# A minibinder at the helices and loops of a recombinase-like protein

A site that mixes hydrocarbon with charge poses a chemical problem: a partner must cover the nonpolar surface without stripping water from polar groups that it cannot satisfy. This site, on a recombinase-like domain-containing protein from Streptomyces, set leucine, phenylalanine and methionine among acids, arginines and histidines.

Target sequence: MTTDTWPYLDPHQSRHHEPTPYELKLARTLEEIFTRDGHDLADVVAGLNARQVHTPAGEPWTEETFRTEMHRLGA

The starting binder, 89 residues long: SLKLEYLYPALLEIDDNGKIKEIFILIQSEKEISEEEVREKIKKLILFEKSLSGKNVKIISIKPKRPYLVDPEEMFLDMLEIIGQLFLQ

All structures and binding effects described here came from computation rather than experiment. Each trial altered the best design so far and was compared with it.

## The binder's second helix and a nearby loop

Adding p.Ile83Phe to the binder was predicted to weaken binding. Ile83, in the second helix, had nestled against target Leu30, Phe34, Phe66 and Met70. The variant could not be placed reliably, but this hydrophobic patch may have lacked room for a ring.

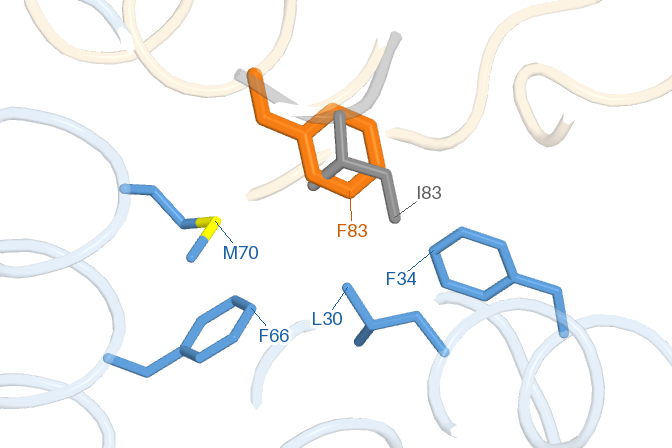
The p.Ile83Phe replacement, with the old side chain gray, the new one orange, and target Leu30, Phe34, Phe66 and Met70 blue. Only one of the repeated predictions is pictured each time, with dashes for its possible hydrogen bonds; the text counts only contacts that most of the models share.

Applied to a binder loop, p.Pro67Tyr yielded a looser modelled complex. Pro67 had rested on target Trp6 and Tyr8 and formed a backbone hydrogen bond with target Leu9. No dependable arrangement emerged for tyrosine; proline's rigidity may have helped to shape the loop.

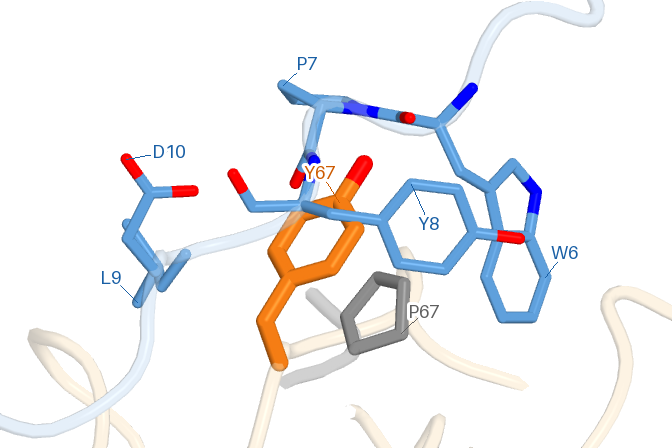
The p.Pro67Tyr variant laid onto the earlier pose, beside target Trp6, Tyr8 and Leu9.

Predicted affinity for the variant combining p.Phe76Asp and p.Asp78Ala went down. In the second helix, Phe76 had lain against target Leu24, Arg28 and Glu31, while Asp78 only grazed target His12 and Ser14. Trading a ring for a carboxylate near Glu31 was a plausible cost, but the new geometry was uncertain and neither replacement was tried alone.

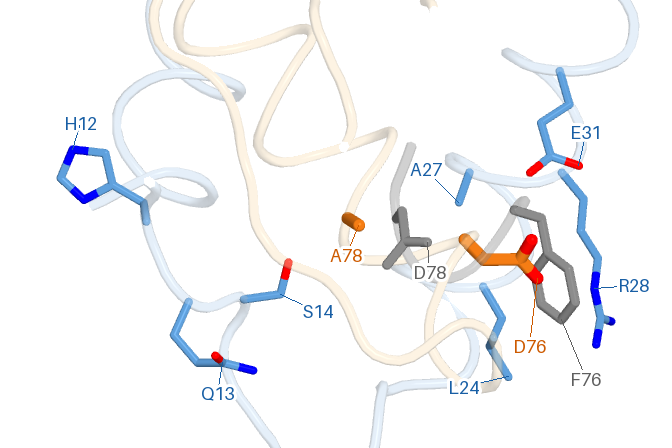
The p.Phe76Asp and p.Asp78Ala replacements with target His12, Ser14, Leu24, Arg28 and Glu31.

Engineered together into the same helix, p.Leu80Ile and p.Phe87His loosened computed binding. Leu80 had touched target Glu23, Leu26, Ala27, Met70 and Leu73, and Phe87 had met target Arg67 and Met70. Altered branching or the smaller, more polar ring could have been responsible; no trustworthy structure distinguished them.

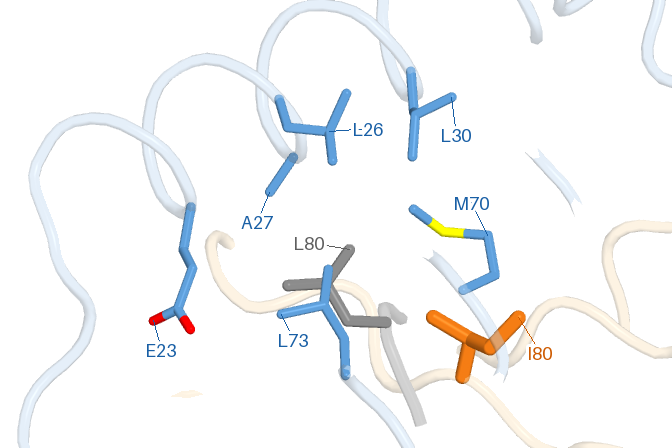
The p.Leu80Ile replacement among target Glu23, Leu26, Ala27, Met70 and Leu73.

The effect of p.Gly84Leu on this binder was to lower predicted affinity. Gly84, also in the second helix, had only brushed target Met70 and Gly74. The variant's placement was unresolved, leaving the loss unexplained, and the starting sequence remained the best design so far.

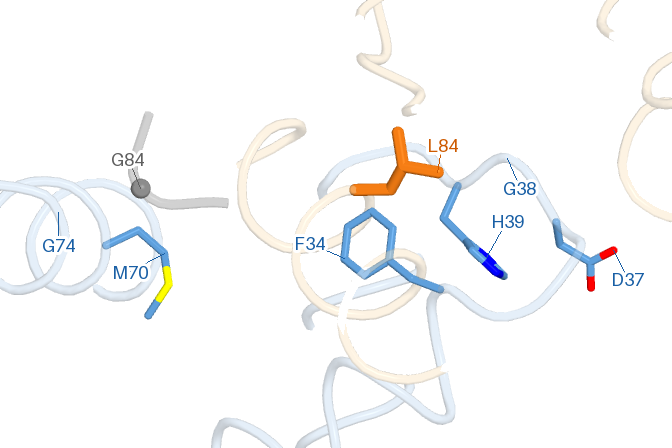
The p.Gly84Leu variant laid onto the earlier pose, with target Phe34, His39, Met70 and Gly74.

## The paired strand and the binder's amino terminus

In the second strand, p.Ile23Arg raised predicted binding and was carried forward. Ile23 had contacted target Gly38, His39 and Asp40. Arginine still lay against His39 and Asp40 and added a salt bridge to the latter, probably suiting this acidic spot better than hydrocarbon did. The binder also shifted: its Glu22 gained a backbone hydrogen bond to target Leu41, while its Glu32 lost a hydrogen bond to target Tyr8.

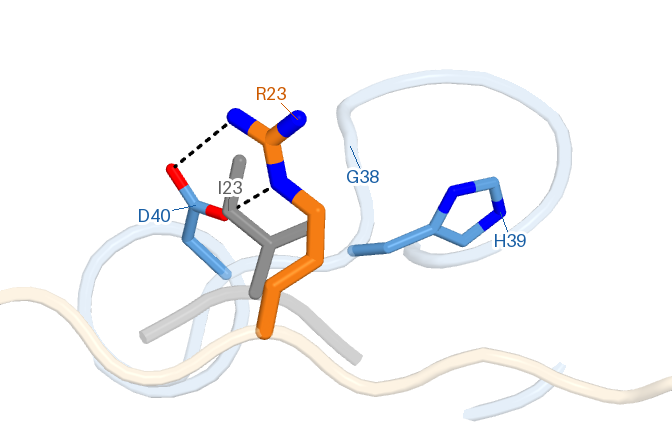
The p.Ile23Arg replacement beside target Gly38, His39 and Asp40.

Adding p.Leu4Ile was expected to make little difference to binding, and it was not kept. Leu4, in a binder loop, had scarcely reached target Pro11, and isoleucine found no lasting contact, which suggested a peripheral position.

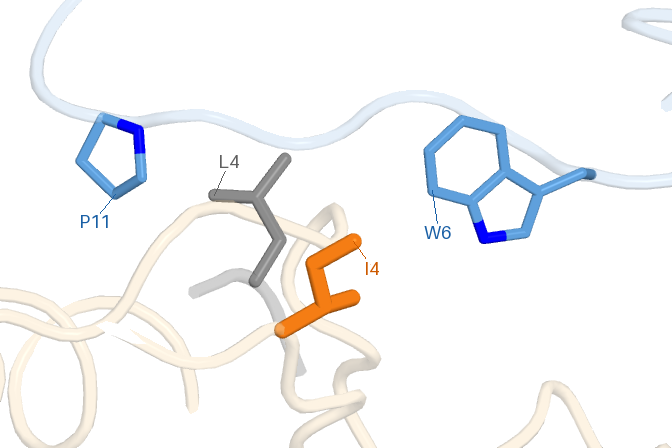
The p.Leu4Ile replacement with target Trp6 and Pro11.

## The helical face and its adjoining loops

Applied to the second helix, p.Phe87Tyr yielded a tighter predicted binder and was retained. Tyrosine preserved the contacts with target Arg67 and Met70 and also reached target His71. A ring tipped with a hydroxyl may have suited this border between nonpolar and polar surface.

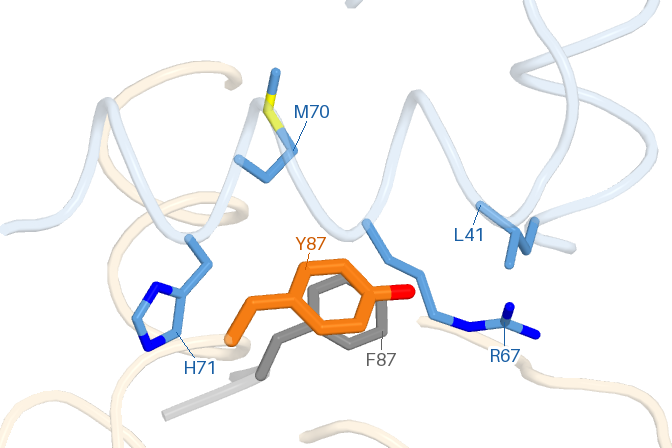
The p.Phe87Tyr replacement near target Leu41, Arg67, Met70 and His71.

Predicted affinity for the p.Leu26Phe variant went up, making it the best design so far. Binder Leu26, in the second strand, had by then no steady partner, whereas phenylalanine reached target Phe34 and His39. The larger ring probably spanned a gap to these aromatic neighbours. Binder Phe24 also gained a backbone hydrogen bond to His39.

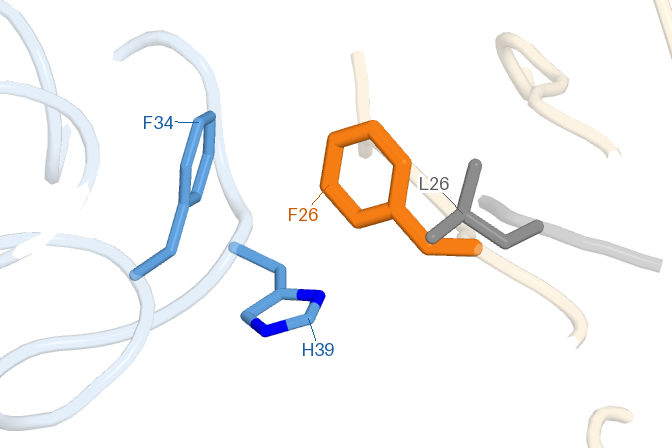
The p.Leu26Phe replacement beside target Phe34 and His39.

Engineered into that design, p.Met79His greatly loosened modelled binding. Met79, in the second helix, had leaned on target Phe34. The variant had no reliable placement, but a rigid, polar imidazole was presumably a poor substitute for a flexible, nonpolar chain.

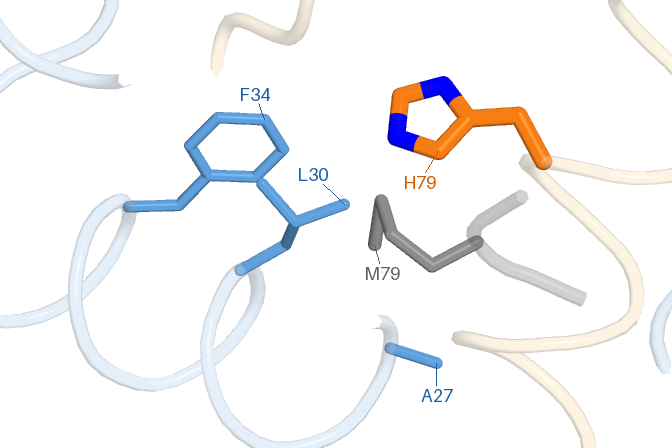
The p.Met79His replacement with target Ala27, Leu30 and Phe34.

What p.Leu80Phe did to the binder was to lower its computed affinity. The ring kept leucine's contacts with target Glu23, Leu26, Ala27 and Met70 and added Leu30 and Leu73. However, binder Phe24, Ile83 and Tyr87 lost touch with target Val44, Phe66 and Met70, respectively. Extra bulk in one place apparently disturbed the fit elsewhere.

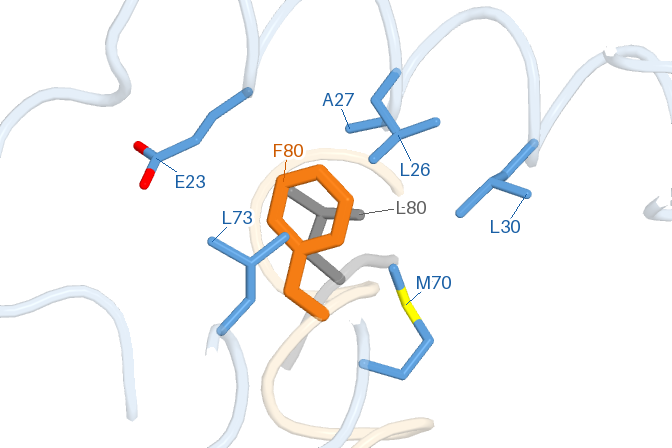
The p.Leu80Phe replacement among target Glu23, Leu26, Ala27, Leu30, Met70 and Leu73.

Together, p.Ile25Glu and p.Leu88Asn raised predicted binding, and both were kept. On the second strand, Ile25 had lacked a stable contact, whereas glutamate hydrogen-bonded to target His39. In the binder's tail, Leu88 had rested on target His71, Gly74 and Ala75; asparagine stayed against His71 and hydrogen-bonded to its side chain and backbone. Polar partners plausibly suited both histidines, but the binder also moved, and neither replacement could be credited alone.

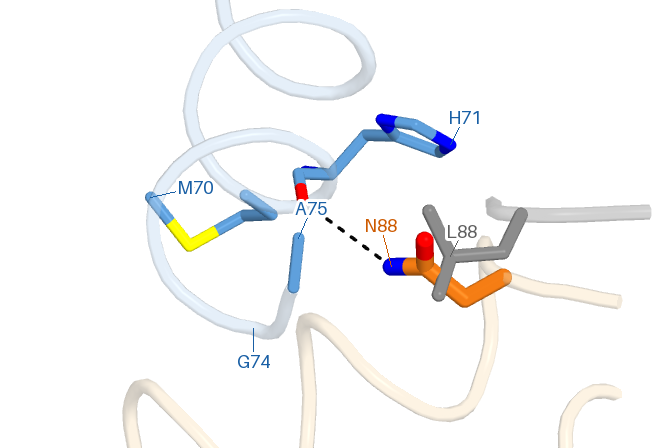
The p.Leu88Asn replacement near target Met70, His71, Gly74 and Ala75.

## Beside the target's amino-terminal loop

Adding p.Glu35Leu to the binder's first helix left expected binding about the same, and it was set aside. Both side chains lay against target Trp6, so glutamate's methylene groups may already have supplied enough nonpolar surface.

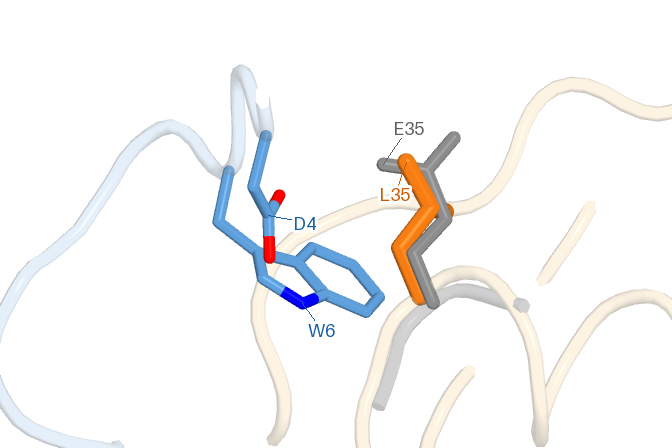
The p.Glu35Leu replacement with target Asp4 and Trp6.

Applied to a binder loop, p.Asp71Thr yielded predicted binding equivalent to that of the best design so far and was not adopted. Neither residue engaged the target consistently, so the charge there seemed to matter little.

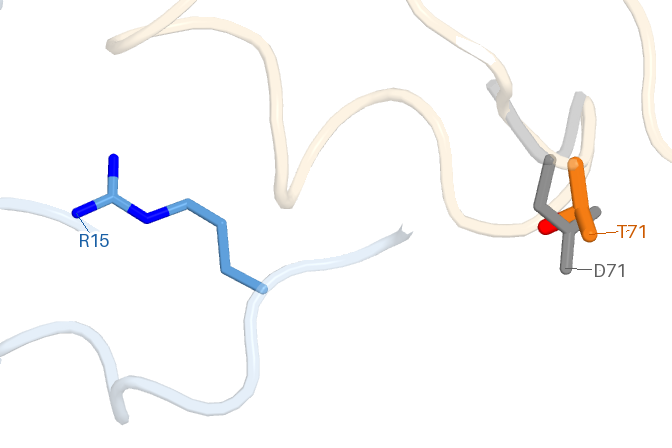
The p.Asp71Thr replacement with target Arg15.

## Along the second helix

Predicted affinity for the p.Phe76His variant stayed about the same, and phenylalanine was retained. It had covered target Ala27, Arg28 and Glu31. In a shifted pose, histidine lay against Arg28 and Glu31, with a hydrogen bond to the former and a backbone hydrogen bond to the latter. Polar contacts may have offset the reduced nonpolar packing.

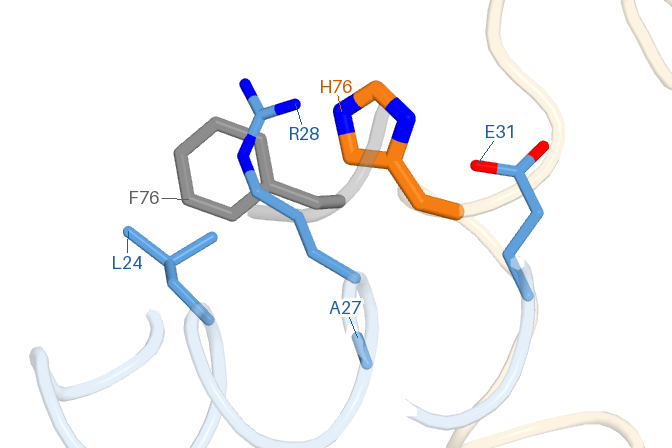
The p.Phe76His replacement beside target Leu24, Ala27, Arg28 and Glu31.

Engineered into the best design so far, p.Ile82Gln sharply loosened computed binding. Neither side chain held a target contact, so direct interactions did not explain the loss. Binder Met79 did part from target Leu30, and isoleucine may have supported the helix from within the binder.

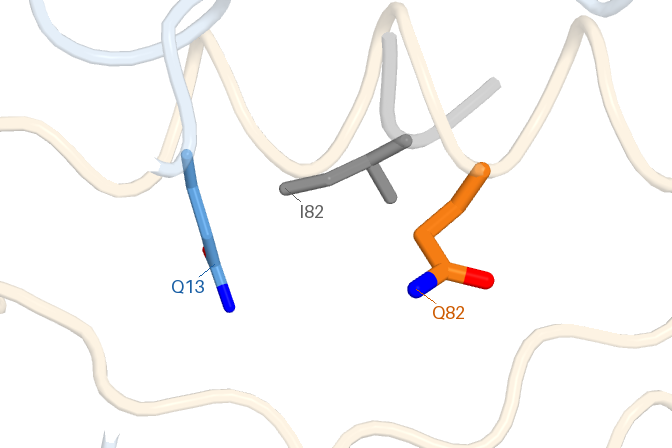
The p.Ile82Gln replacement with target Gln13.

Tried again on this later background, p.Gly84Leu kept predicted affinity essentially unchanged and was not carried forward. Leucine settled against target Met70, Leu73 and Gly74, where glycine had made little contact, but binder Asn88 lost its packing on target His71 and its bond to that backbone. Gains and losses may have cancelled; given the earlier trial, tolerance of leucine seemed to depend on the surrounding design.

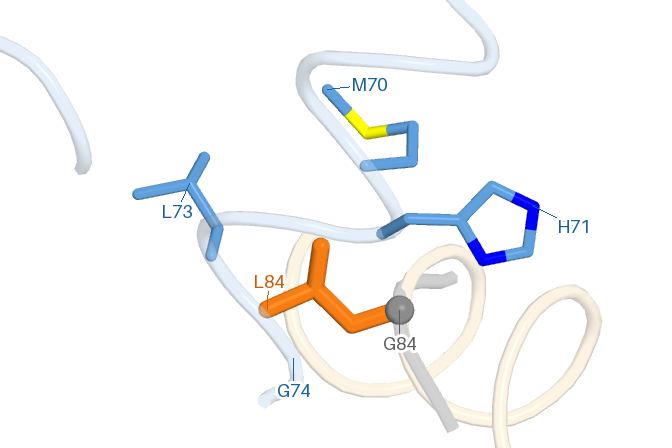
The p.Gly84Leu replacement near target Met70, His71, Leu73 and Gly74.

One turn along the helix, p.Tyr87Lys lowered modelled binding severely. Tyr87 had lain on target Arg67 and Met70, and the lysine variant found no convincing pose. Losing the ring and bringing a positive charge near Arg67 were both likely costs.

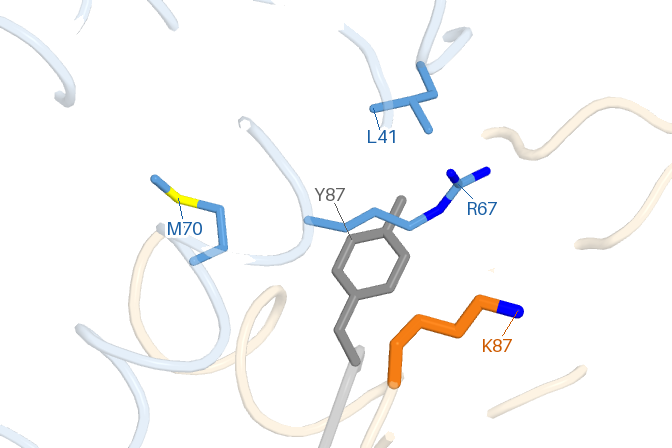
The p.Tyr87Lys replacement with target Leu41, Arg67 and Met70.

## The interface as a whole

The best design overall carried p.Ile23Arg, p.Ile25Glu, p.Leu26Phe, p.Phe87Tyr and p.Leu88Asn. It was predicted to bind far better than the start, and its interface was modelled with confidence.

Final sequence: SLKLEYLYPALLEIDDNGKIKERFEFIQSEKEISEEEVREKIKKLILFEKSLSGKNVKIISIKPKRPYLVDPEEMFLDMLEIIGQLYNQ

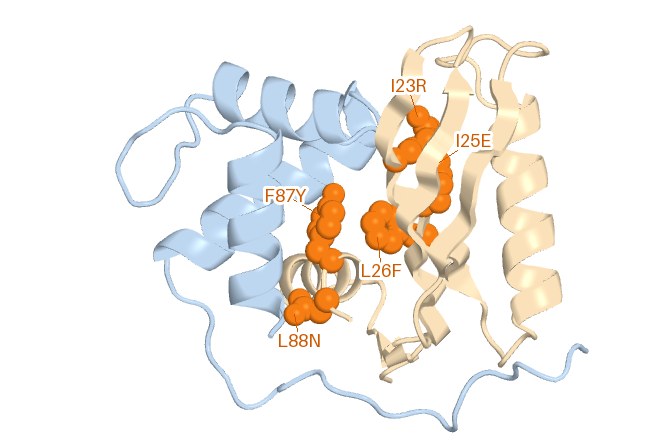
The whole final complex, with the target pale blue, the binder pale orange and side chains that differ from the start as orange spheres.

The predictions favored a binder helix presenting aliphatic Met79, Leu80 and Ile83 to the target's hydrophobic face around Phe34 and Met70. Rings flanked this core: phenylalanine or histidine served at binder position 76, and tyrosine did best at 87. On the binder strand paired with the target's backbone, the predictions favored Arg23 opposite target Asp40 and aromatic Phe26 against target Phe34 and His39. Binder Glu25 and Asn88, judged only as a pair, supplied hydrogen bonds to target His39 and His71.

The predictions disfavored phenylalanine at binder position 80 or 83, histidine at 79, lysine at 87 and tyrosine in place of Pro67. They also favored keeping nonpolar Ile82 over glutamine, even though it had no steady contact with the target.